# Side-chain swaps in a minibinder against a Crp/Fnr family regulator

The target was a Crp/Fnr family transcriptional regulator from Pseudomonadota, possibly a single domain of it. Its binding site was a largely helical surface, rich in nonpolar side chains and bordered by strands, loops and charged residues.

Target sequence: MISFDKLMFVNNELIKPETFEGYPVGGAMLMNHRKSQESGGDKDFAVDLPRRVFRRIKRHAPLPSGQPSKEELTKKLQRFDLFSKLPARVLAELVSAAKVQAFRAGEYIWHHNEADRRVLFIEQGFVKAARRNREGVSRTYGLYGPGDSMGIFAIWAGMKYPTDAVAMNDGMTGIFIDTDAMLKFAEKYPRLAGPLRIEIGHFTEAFIRKIEIVSAGTVPQRLAVLMTMLIDRYGVDKKGSKARLPITLTLEQISEIVGVRLETVARILSGWKKDGWLTIDANGCHFTRLDKVRELLPD

Starting binder, 83 residues: GKARRELAKYYRIQAVRTFKKILLVYLDTGDEEKIKRLKRKVEKYLEELEKVVSPENYDLYELLKMVAEGYIGNIEETLRRRR

Computed backbone of the complex, before any changes:
């Protein structure tokens, strides 16, 4: 097992609320687009909030209170593009069929070909879409983070899940809505057609992102494509050639995404660290030379 | 080599984009004739992709094919039932 894993993944601690702060202190947030500071007690999900701090320790242990109130769930759902322009009264009908659930790293959210259909809206943490090939080797086909949804077209097209969904970190948290409830809601509210077109785009873009990575060429090029995509989608504290990735990936996870041997990934990333392109601490992976990473991108 | 990778990339992207059009047509109108025409394009892109896909990326080809064929088949069955 190689050292990059260890550096990134003293990881339960990098993800703890103060450290992860998927809403980095100072105003940059994974899901918000404002620079104002955090809110207290995690109540302001739809606004500029560094306050929702992701605690690593016992993330899978239930909080004493259970499910959020219906008002809190409505606010959480409104953070997602699919629902952001819907009146709260309309969303209240859907909220009755929604449940929040947290997961440990490596825990299956669903398996491919499962008949139990749910739509997942990711609130915190990351999920991989993965599948074992005929040789039993795990391959990652999609990465999903806060603000993303999964499973919506399996429902709509009547298909079983094409891939496994696996939590990538402790405390991955999502809002689940039953398939039948979602379909009935969509039938009642035809104004969802526009937002559903956007979701079709997001669903198919996951395949395009995977295609770009595996088509990039050399391993340094594949890693550059992956890291710039992650920074573009989930990066915080972005300033020039600097940014922070608030999630850490293990070398095994990176190897599964870029489709190359773990040892090769390790060697290249160790070189980037030695060359001062990135550092790793309790607050995540800090890129300081994204210009160098971008120079590796395929033409 | 590089030429083979670029050709495989092209066919993969075209297959995904054409599949996206099928989903949009289904959402907007359910026009069966347009969906059949687009389905033939997806099938052609996947046939060409198979000829050039490298062994290490065959898993992605299989997944794309399975997803496209499964979703399109279910869409066609759903539209058939509505008639």
């Amino acid at each position: 097992m190689i050292s990059f894993d260890k550096l990134m993944f003293v990881n339960n601690e990098l993800i703890k609320p103060e450290t992860f702060e998927g809403y980095p202190v100072g105003g940059a947030m994974l899901m918000n687009h404002r620079k104002s500071q955090e809110s207290g007690g995690d109540k302001d999900f739809a606004v500029d909030l560094p306050r929702r701090v992701f605690r690593r320790i016992k993330r899978h242990a239930p909080l004493p209170s259970g499910q959020p109130s219906k008002e809190e769930l409505t606010k959480k759902l409104q953070r997602f593009d699919l629902f952001s322009k819907l009146p709260a009264r309309v969303l209240a009908e859907l909220v009755s069929a929604a449940k929040v659930q947290a997961f440990r790293a490596g825990e299956y959210i669903w398996h491919h070909n499962e008949a139990d259909r749910r739509v997942l809206f990711i609130e915190q943490g990351f999920v991989k879409a993965a599948r074992r090939n005929r040789e039993g080797v795990s391959r990652t086909y999609g990465l999903y983070g806060p603000g993303d949804s999964m499973g919506i077209f399996a429902i709509w097209a009547g298909m079983k899940y094409p891939t496994d969904a696996v939590a990538m970190n402790d405390g991955m948290t999502g809002i689940f809505i039953d398939t039948d409830a979602m379909l009935k809601f969509a039938e009642k509210y035809p104004r969802l057609a526009g937002p559903l077109r956007i979701e079709i785009g997001h669903f198919t873009e996951a395949f395009i992102r995977k295609i770009e990575i595996v088509s990039a060429g050399t391993v340094p090029q594949r890693l550059a494509v992956l890291m710039t995509m992650l920074i573009d989608r989930y990066g915080v504290d972005k300033k020039g050639s600097k940014a922070r990735l608030p999630i850490t990936l293990t070398l095994e996870q990176i190897s599964e995404i870029v489709g190359v041997r773990l040892e090769t990934v390790a060697r290249i990333l160790s070189g980037w660290k030695k060359d001062g392109w990135l550092t790793i601490d309790a607050n995540g992976c800090h890129f300081t030379r994204l210009d160098k990473v971008r120079e590796l991108l395929p033409d | 080599g590089k030429a083979r990778r670029e050709l495989a990339k092209y066919y993969r992207i075209q297959a995904v984009r054409t599949f996206k059009k099928i989903l949009l047509v289904y959402l907007d109108t359910g026009d069966e004739e347009k969906i059949k025409r687009l389905k033939r394009k997806v099938e052609k892109y996947l046939e060409e992709l198979e000829k050039v896909v490298s062994p290490e990326n065959y898993d992605l080809y299989e997944l794309l094919k399975m997803v496209a064929e499964g979703y399109i088949g279910n869409i066609e069955e759903t539209l058939r039932r509505r008639r």

The binder's first helix lay along the target from Leu196 to Gly217, while its third helix reached target residues including Arg139, Tyr141 and Phe153. All structures and binding outcomes here were computed, not measured. Each trial swapped binder residues in the baseline, the best design up to that point.

## Trial 1: Tyr26Glu and Asn57Met

The predicted effect of Tyr26Glu with Asn57Met was strongly negative. Binder Tyr26 had rested against target Trp156, and binder Asn57, in a loop, against target Val214. The variant could not be placed reliably on the target, so no new contacts explained the loss. The baseline stood.

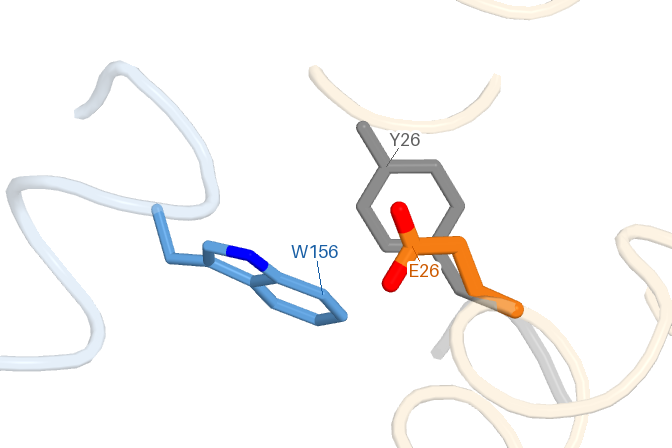
Tyr26Glu near target Trp156, with the variant laid onto the earlier pose, the old side chain gray, the new one orange and the target's residues blue. Throughout, dashed lines are the polar contacts of just the one model drawn; the text counts only contacts that most of the models share.

## Trial 2: Arg12His and Leu27Phe

Arg12His and Leu27Phe were predicted to boost binding greatly, and both entered the baseline. In the first helix, His12 kept the arginine's contact with target Ile211. Phe27 retained the leucine's target partners, Trp156, Leu196, Arg197 and Ile200, and added Ala193, while binder Ile13 gained target Ile208. The larger ring plausibly filled this mostly nonpolar patch better, although neither swap was tested alone.

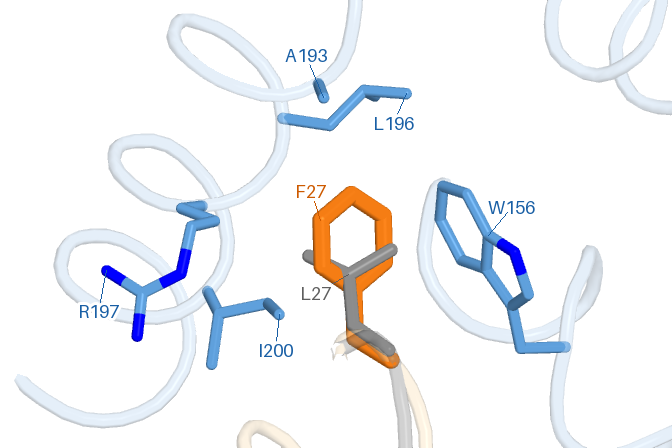
Leu27Phe among target Trp156, Ala193, Leu196, Arg197 and Ile200.

## Trial 3: Glu56Gln and Asn74Gln

Glu56Gln with Asn74Gln left predicted binding about the same, and neither was kept. Binder loop position 56 gave up only a glancing contact with target Arg222. In the third helix, Gln74 still touched target Ala157 but lacked the asparagine's hydrogen bonds to the backbone of Ala157 and Gly158, suggesting that those bonds contributed little.

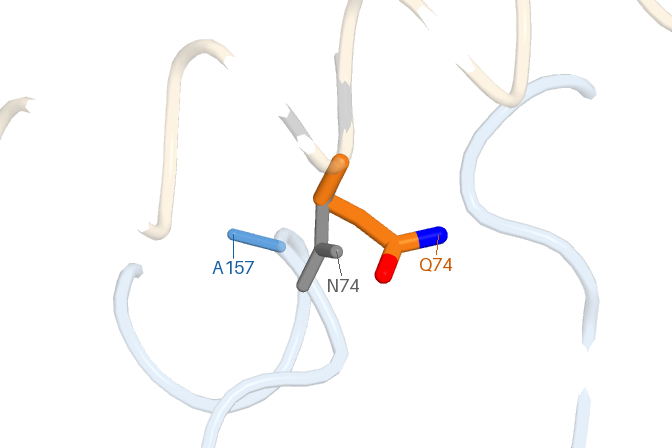
Asn74Gln beside target Ala157, with the old binder laid onto the new pose.

## Trial 4: Asn57Met and Tyr71Phe

For Asn57Met with Tyr71Phe, the predicted effect was neutral, so the baseline held. Met57 lost a hydrogen bond to the backbone of target Val214 but lay against that residue and Ser215. Phe71 kept the tyrosine's target neighbors, Phe153, Ala157, Met159 and Phe203, so the hydroxyl appeared dispensable.

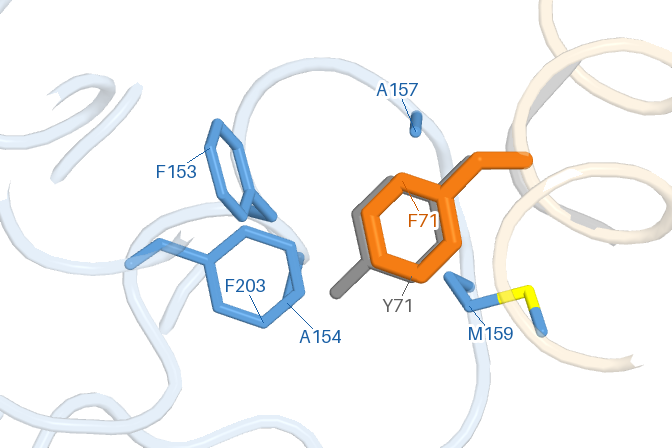
Tyr71Phe among target Phe153, Ala157, Met159 and Phe203.

## Trial 5: Leu23Arg and Leu24Met

Leu23Arg and Leu24Met were predicted to diminish binding sharply and were dropped. In the first helix, Leu23 had met target Ile200 and Phe203, whereas arginine reached only Ile200. Met24 lost the leucine's hold on target Arg197 and Ile200. The binder shifted, and its Phe19, Lys20 and Phe27 also lost contacts, despite gains in the third helix. Placing a charge against nonpolar side chains was a likely cost.

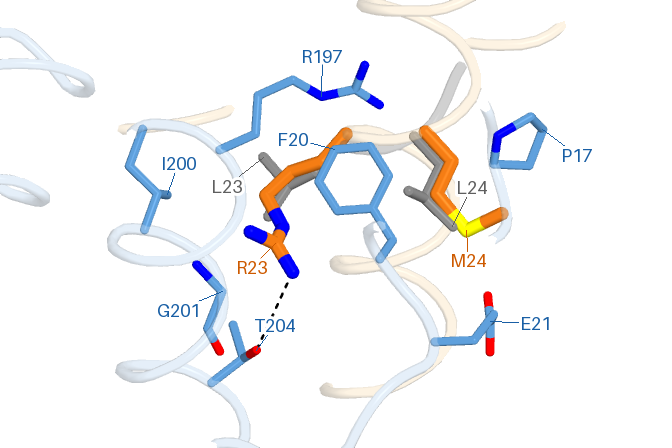
Leu23Arg and Leu24Met near target Arg197, Ile200 and Thr204, with the old binder laid onto the new pose.

## Trial 6: Tyr26Asp and Tyr71His

Predicted binding hardly moved with Tyr26Asp and Tyr71His, and the baseline stayed. Asp26 lost the tyrosine's hydrogen bond to the backbone of target Trp156, while His71 preserved the packing around target Phe153 and Phe203. An acid at binder position 26 and methionine at 57 had now each been tolerated in other combinations, leaving the first trial's loss unexplained.

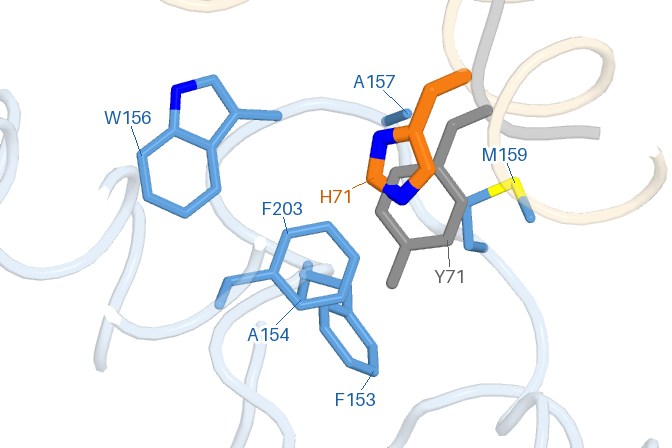
Tyr71His among target Phe153, Ala157, Met159 and Phe203.

## Trial 7: Leu23His and Val67Lys

Leu23His with Val67Lys had a large negative predicted effect, and both were discarded. His23 left target Phe203, although it reached Trp156 and hydrogen-bonded to the backbone of Arg197. In the third helix, Lys67 kept target Pro162 but exchanged Phe207 for Met159 and Phe203. Burying polar groups strips them of water, a cost that the new contacts probably failed to repay.

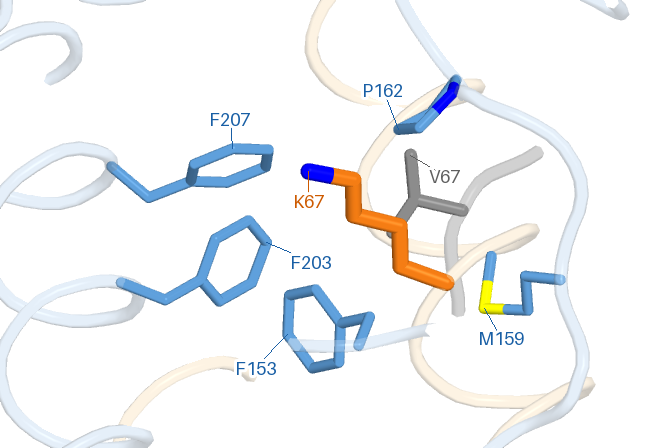
Val67Lys among target Met159, Pro162, Phe203 and Phe207.

## Trial 8: Ala68Phe and Arg82Leu

The predicted effect of Ala68Phe and Arg82Leu was positive, and both were carried forward. Neither third-helix position had made lasting contact before. Now Phe68 reached target Phe207, and Leu82 lay against target Lys6 and Val10. Added nonpolar contact may have helped, but the credit could not be divided between the swaps.

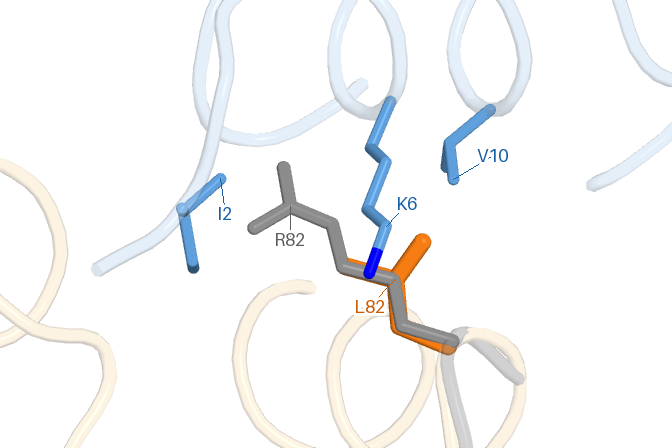
Arg82Leu near target Ile2, Lys6 and Val10, with the old binder laid onto the new pose.

## Trial 9: Glu6Lys and Leu63Phe

Together, Glu6Lys and Leu63Phe were predicted to boost binding, and they joined the baseline. Phe63 kept the leucine's contacts with target Tyr141 and Thr163 and added Pro162. Aromatic rings pack well against tyrosine and proline, which offered a plausible explanation. Binder position 6 had no stable target partner before or after, though its charge reversal could have acted indirectly.

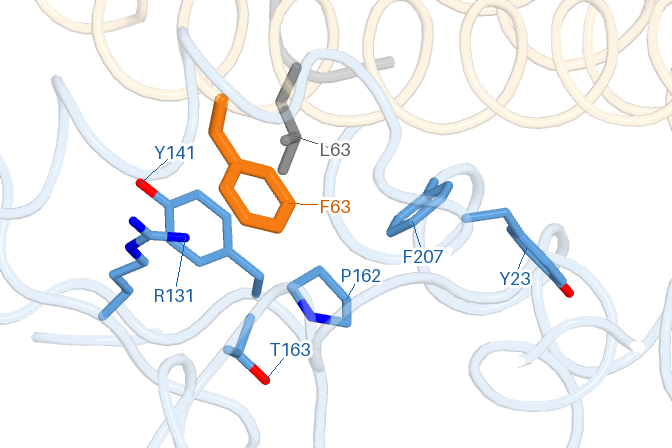
Leu63Phe beside target Tyr141, Pro162 and Thr163.

## Trial 10: Leu64Asp and Leu82Ala

Leu64Asp and Leu82Ala made no clear difference to predicted binding and were not retained. In a shifted pose, Asp64 kept target Phe207, lost Ile211 and formed a salt bridge with Lys210, perhaps offsetting the lost packing. Binder Leu82 no longer had a steady contact in this baseline, and alanine merely grazed target Lys6.

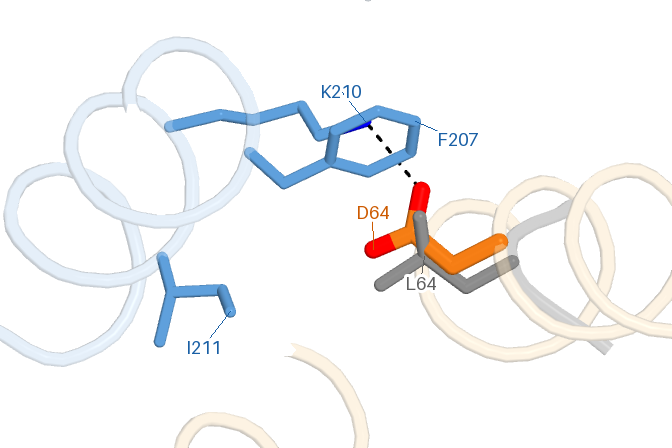
Leu64Asp near target Phe207, Lys210 and Ile211.

## Trial 11: Leu24Met and Phe68Leu

With Leu24Met and Phe68Leu, predicted binding was essentially unchanged, so the baseline remained. Met24 preserved contact with target Arg197 and Ile200, pointing to Leu23Arg as the likelier source of harm in trial 5. Leu68 lost the ring's contact with target Phe207, which therefore seemed inessential.

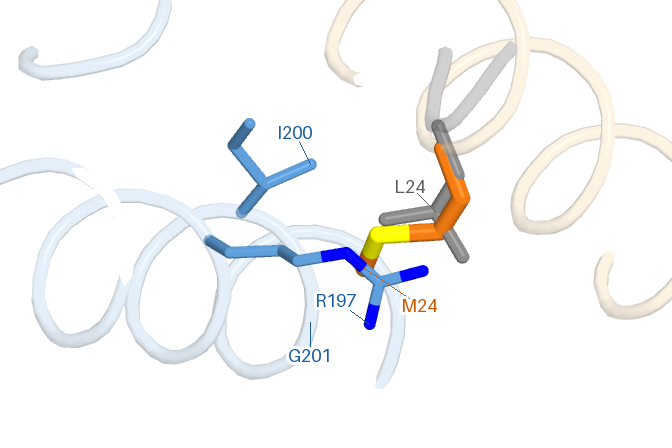
Leu24Met beside target Arg197, Ile200 and Gly201.

## Trial 12: Asp59Glu and Leu60Phe

Asp59Glu with Leu60Phe was predicted to diminish binding, and the pair was set aside. Early in the third helix, Glu59 retained the hydrogen bond to target Asn133 and the salt bridge with Arg139. Phe60 added target Val214 to the leucine's Tyr141, Lys210 and Ile211. However, the pose shifted and binder Leu64 lost target Ile211. The extra bulk may have disturbed the fit, but the contacts gave no clear cause.

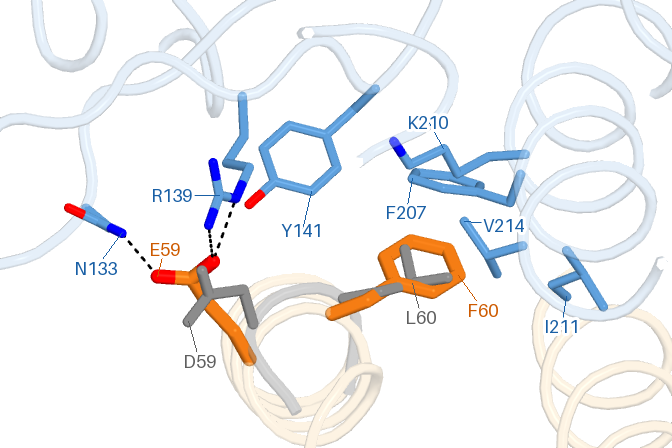
Asp59Glu and Leu60Phe among target Asn133, Arg139, Tyr141, Lys210, Ile211 and Val214.

## Trial 13: Arg5Thr and Glu77Phe

Arg5Thr and Glu77Phe had a neutral predicted effect and were not adopted. As the pose shifted, binder position 5 moved from target Gly217 to Ser215, and the previously free position 77 met target Ile15. Other contacts appeared near the target's N-terminus, while binder Phe68 lost target Phe207. These changes may simply have balanced out.

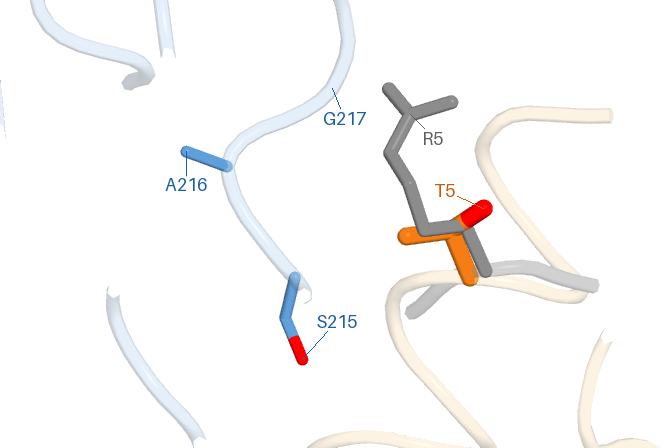
Arg5Thr near target Ser215, Ala216 and Gly217.

## Trial 14: Leu24Gln and Leu82Ile

Leu24Gln with Leu82Ile neither boosted nor diminished predicted binding appreciably, leaving the baseline in place. Gln24 still lay against target Arg197 and Ile200, suggesting that this position accepted an uncharged polar side chain. Ile82, like the leucine, found no lasting partner. Binder Glu62 lost its salt bridge with target Arg134 at no evident cost.

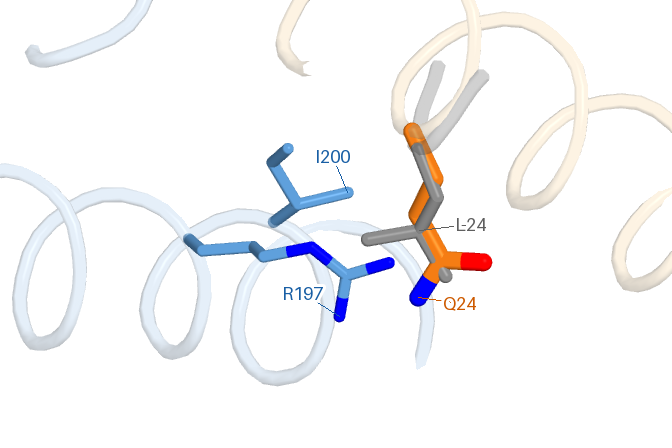
Leu24Gln beside target Arg197 and Ile200.

## Trial 15: Asp59Lys and Asn74Met

The predicted effect of Asp59Lys and Asn74Met was strongly negative, and neither was kept. The binder adopted a different pose. Lys59 paired with target Glu13 in place of Asn133 and Arg139, while position 74 left target Met159 for Ile2, Phe4, Phe153 and Phe203. Repulsion between the lysine and target Arg139 may have disfavored the original arrangement, although the methionine could also have contributed.

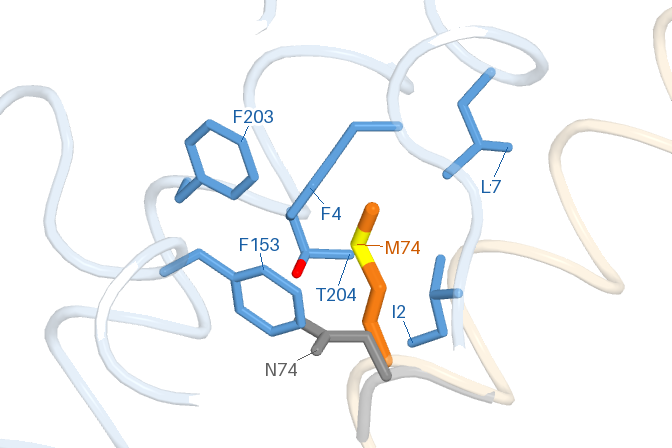
Asn74Met among target Ile2, Phe4, Phe153 and Phe203, with the old binder laid onto the new pose.

## The final design and what the predictions favored

The best design came from trial 9. It carried Glu6Lys, Arg12His, Leu27Phe, Leu63Phe, Ala68Phe and Arg82Leu, had a confidently modelled interface and was predicted to bind far better than the start.

Final binder: GKARRKLAKYYHIQAVRTFKKILLVYFDTGDEEKIKRLKRKVEKYLEELEKVVSPENYDLYEFLKMVFEGYIGNIEETLRRLR

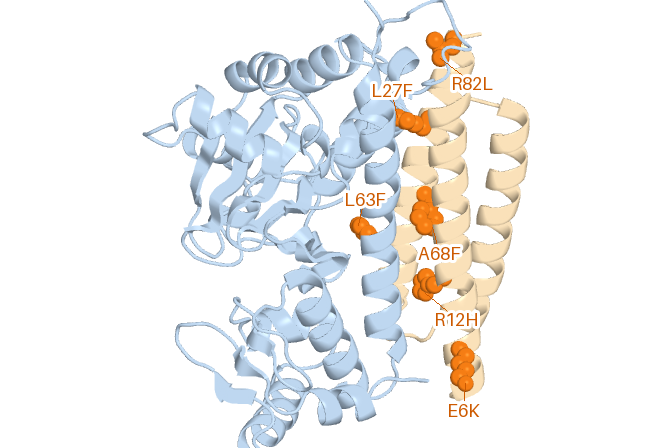
The final complex, with the target pale blue, the binder pale orange and side chains that differ from the start as orange spheres.

The predictions favored a nonpolar face spanning the binder's first and third helices. Binder Ile13, Val16, Phe19, Leu23, Leu60 and Val67 covered the target helix from Ile200 to Ile211. Phenylalanine was favored at binder position 27, by target Trp156 and Leu196, and at 63, by target Tyr141 and Pro162, though each arrived with another swap. Binder position 71 accepted every ring tried, while 24, 68 and 82 appeared tolerant. At the polar edge, the preferred arrangement paired binder Asp59 with target Asn133 and Arg139.

Within the limits of paired swaps, the predictions argued against charged or polar side chains at binder positions 23 and 67, a positive charge at 59, enlarging 59 and 60 together, and combining Glu26 with Met57.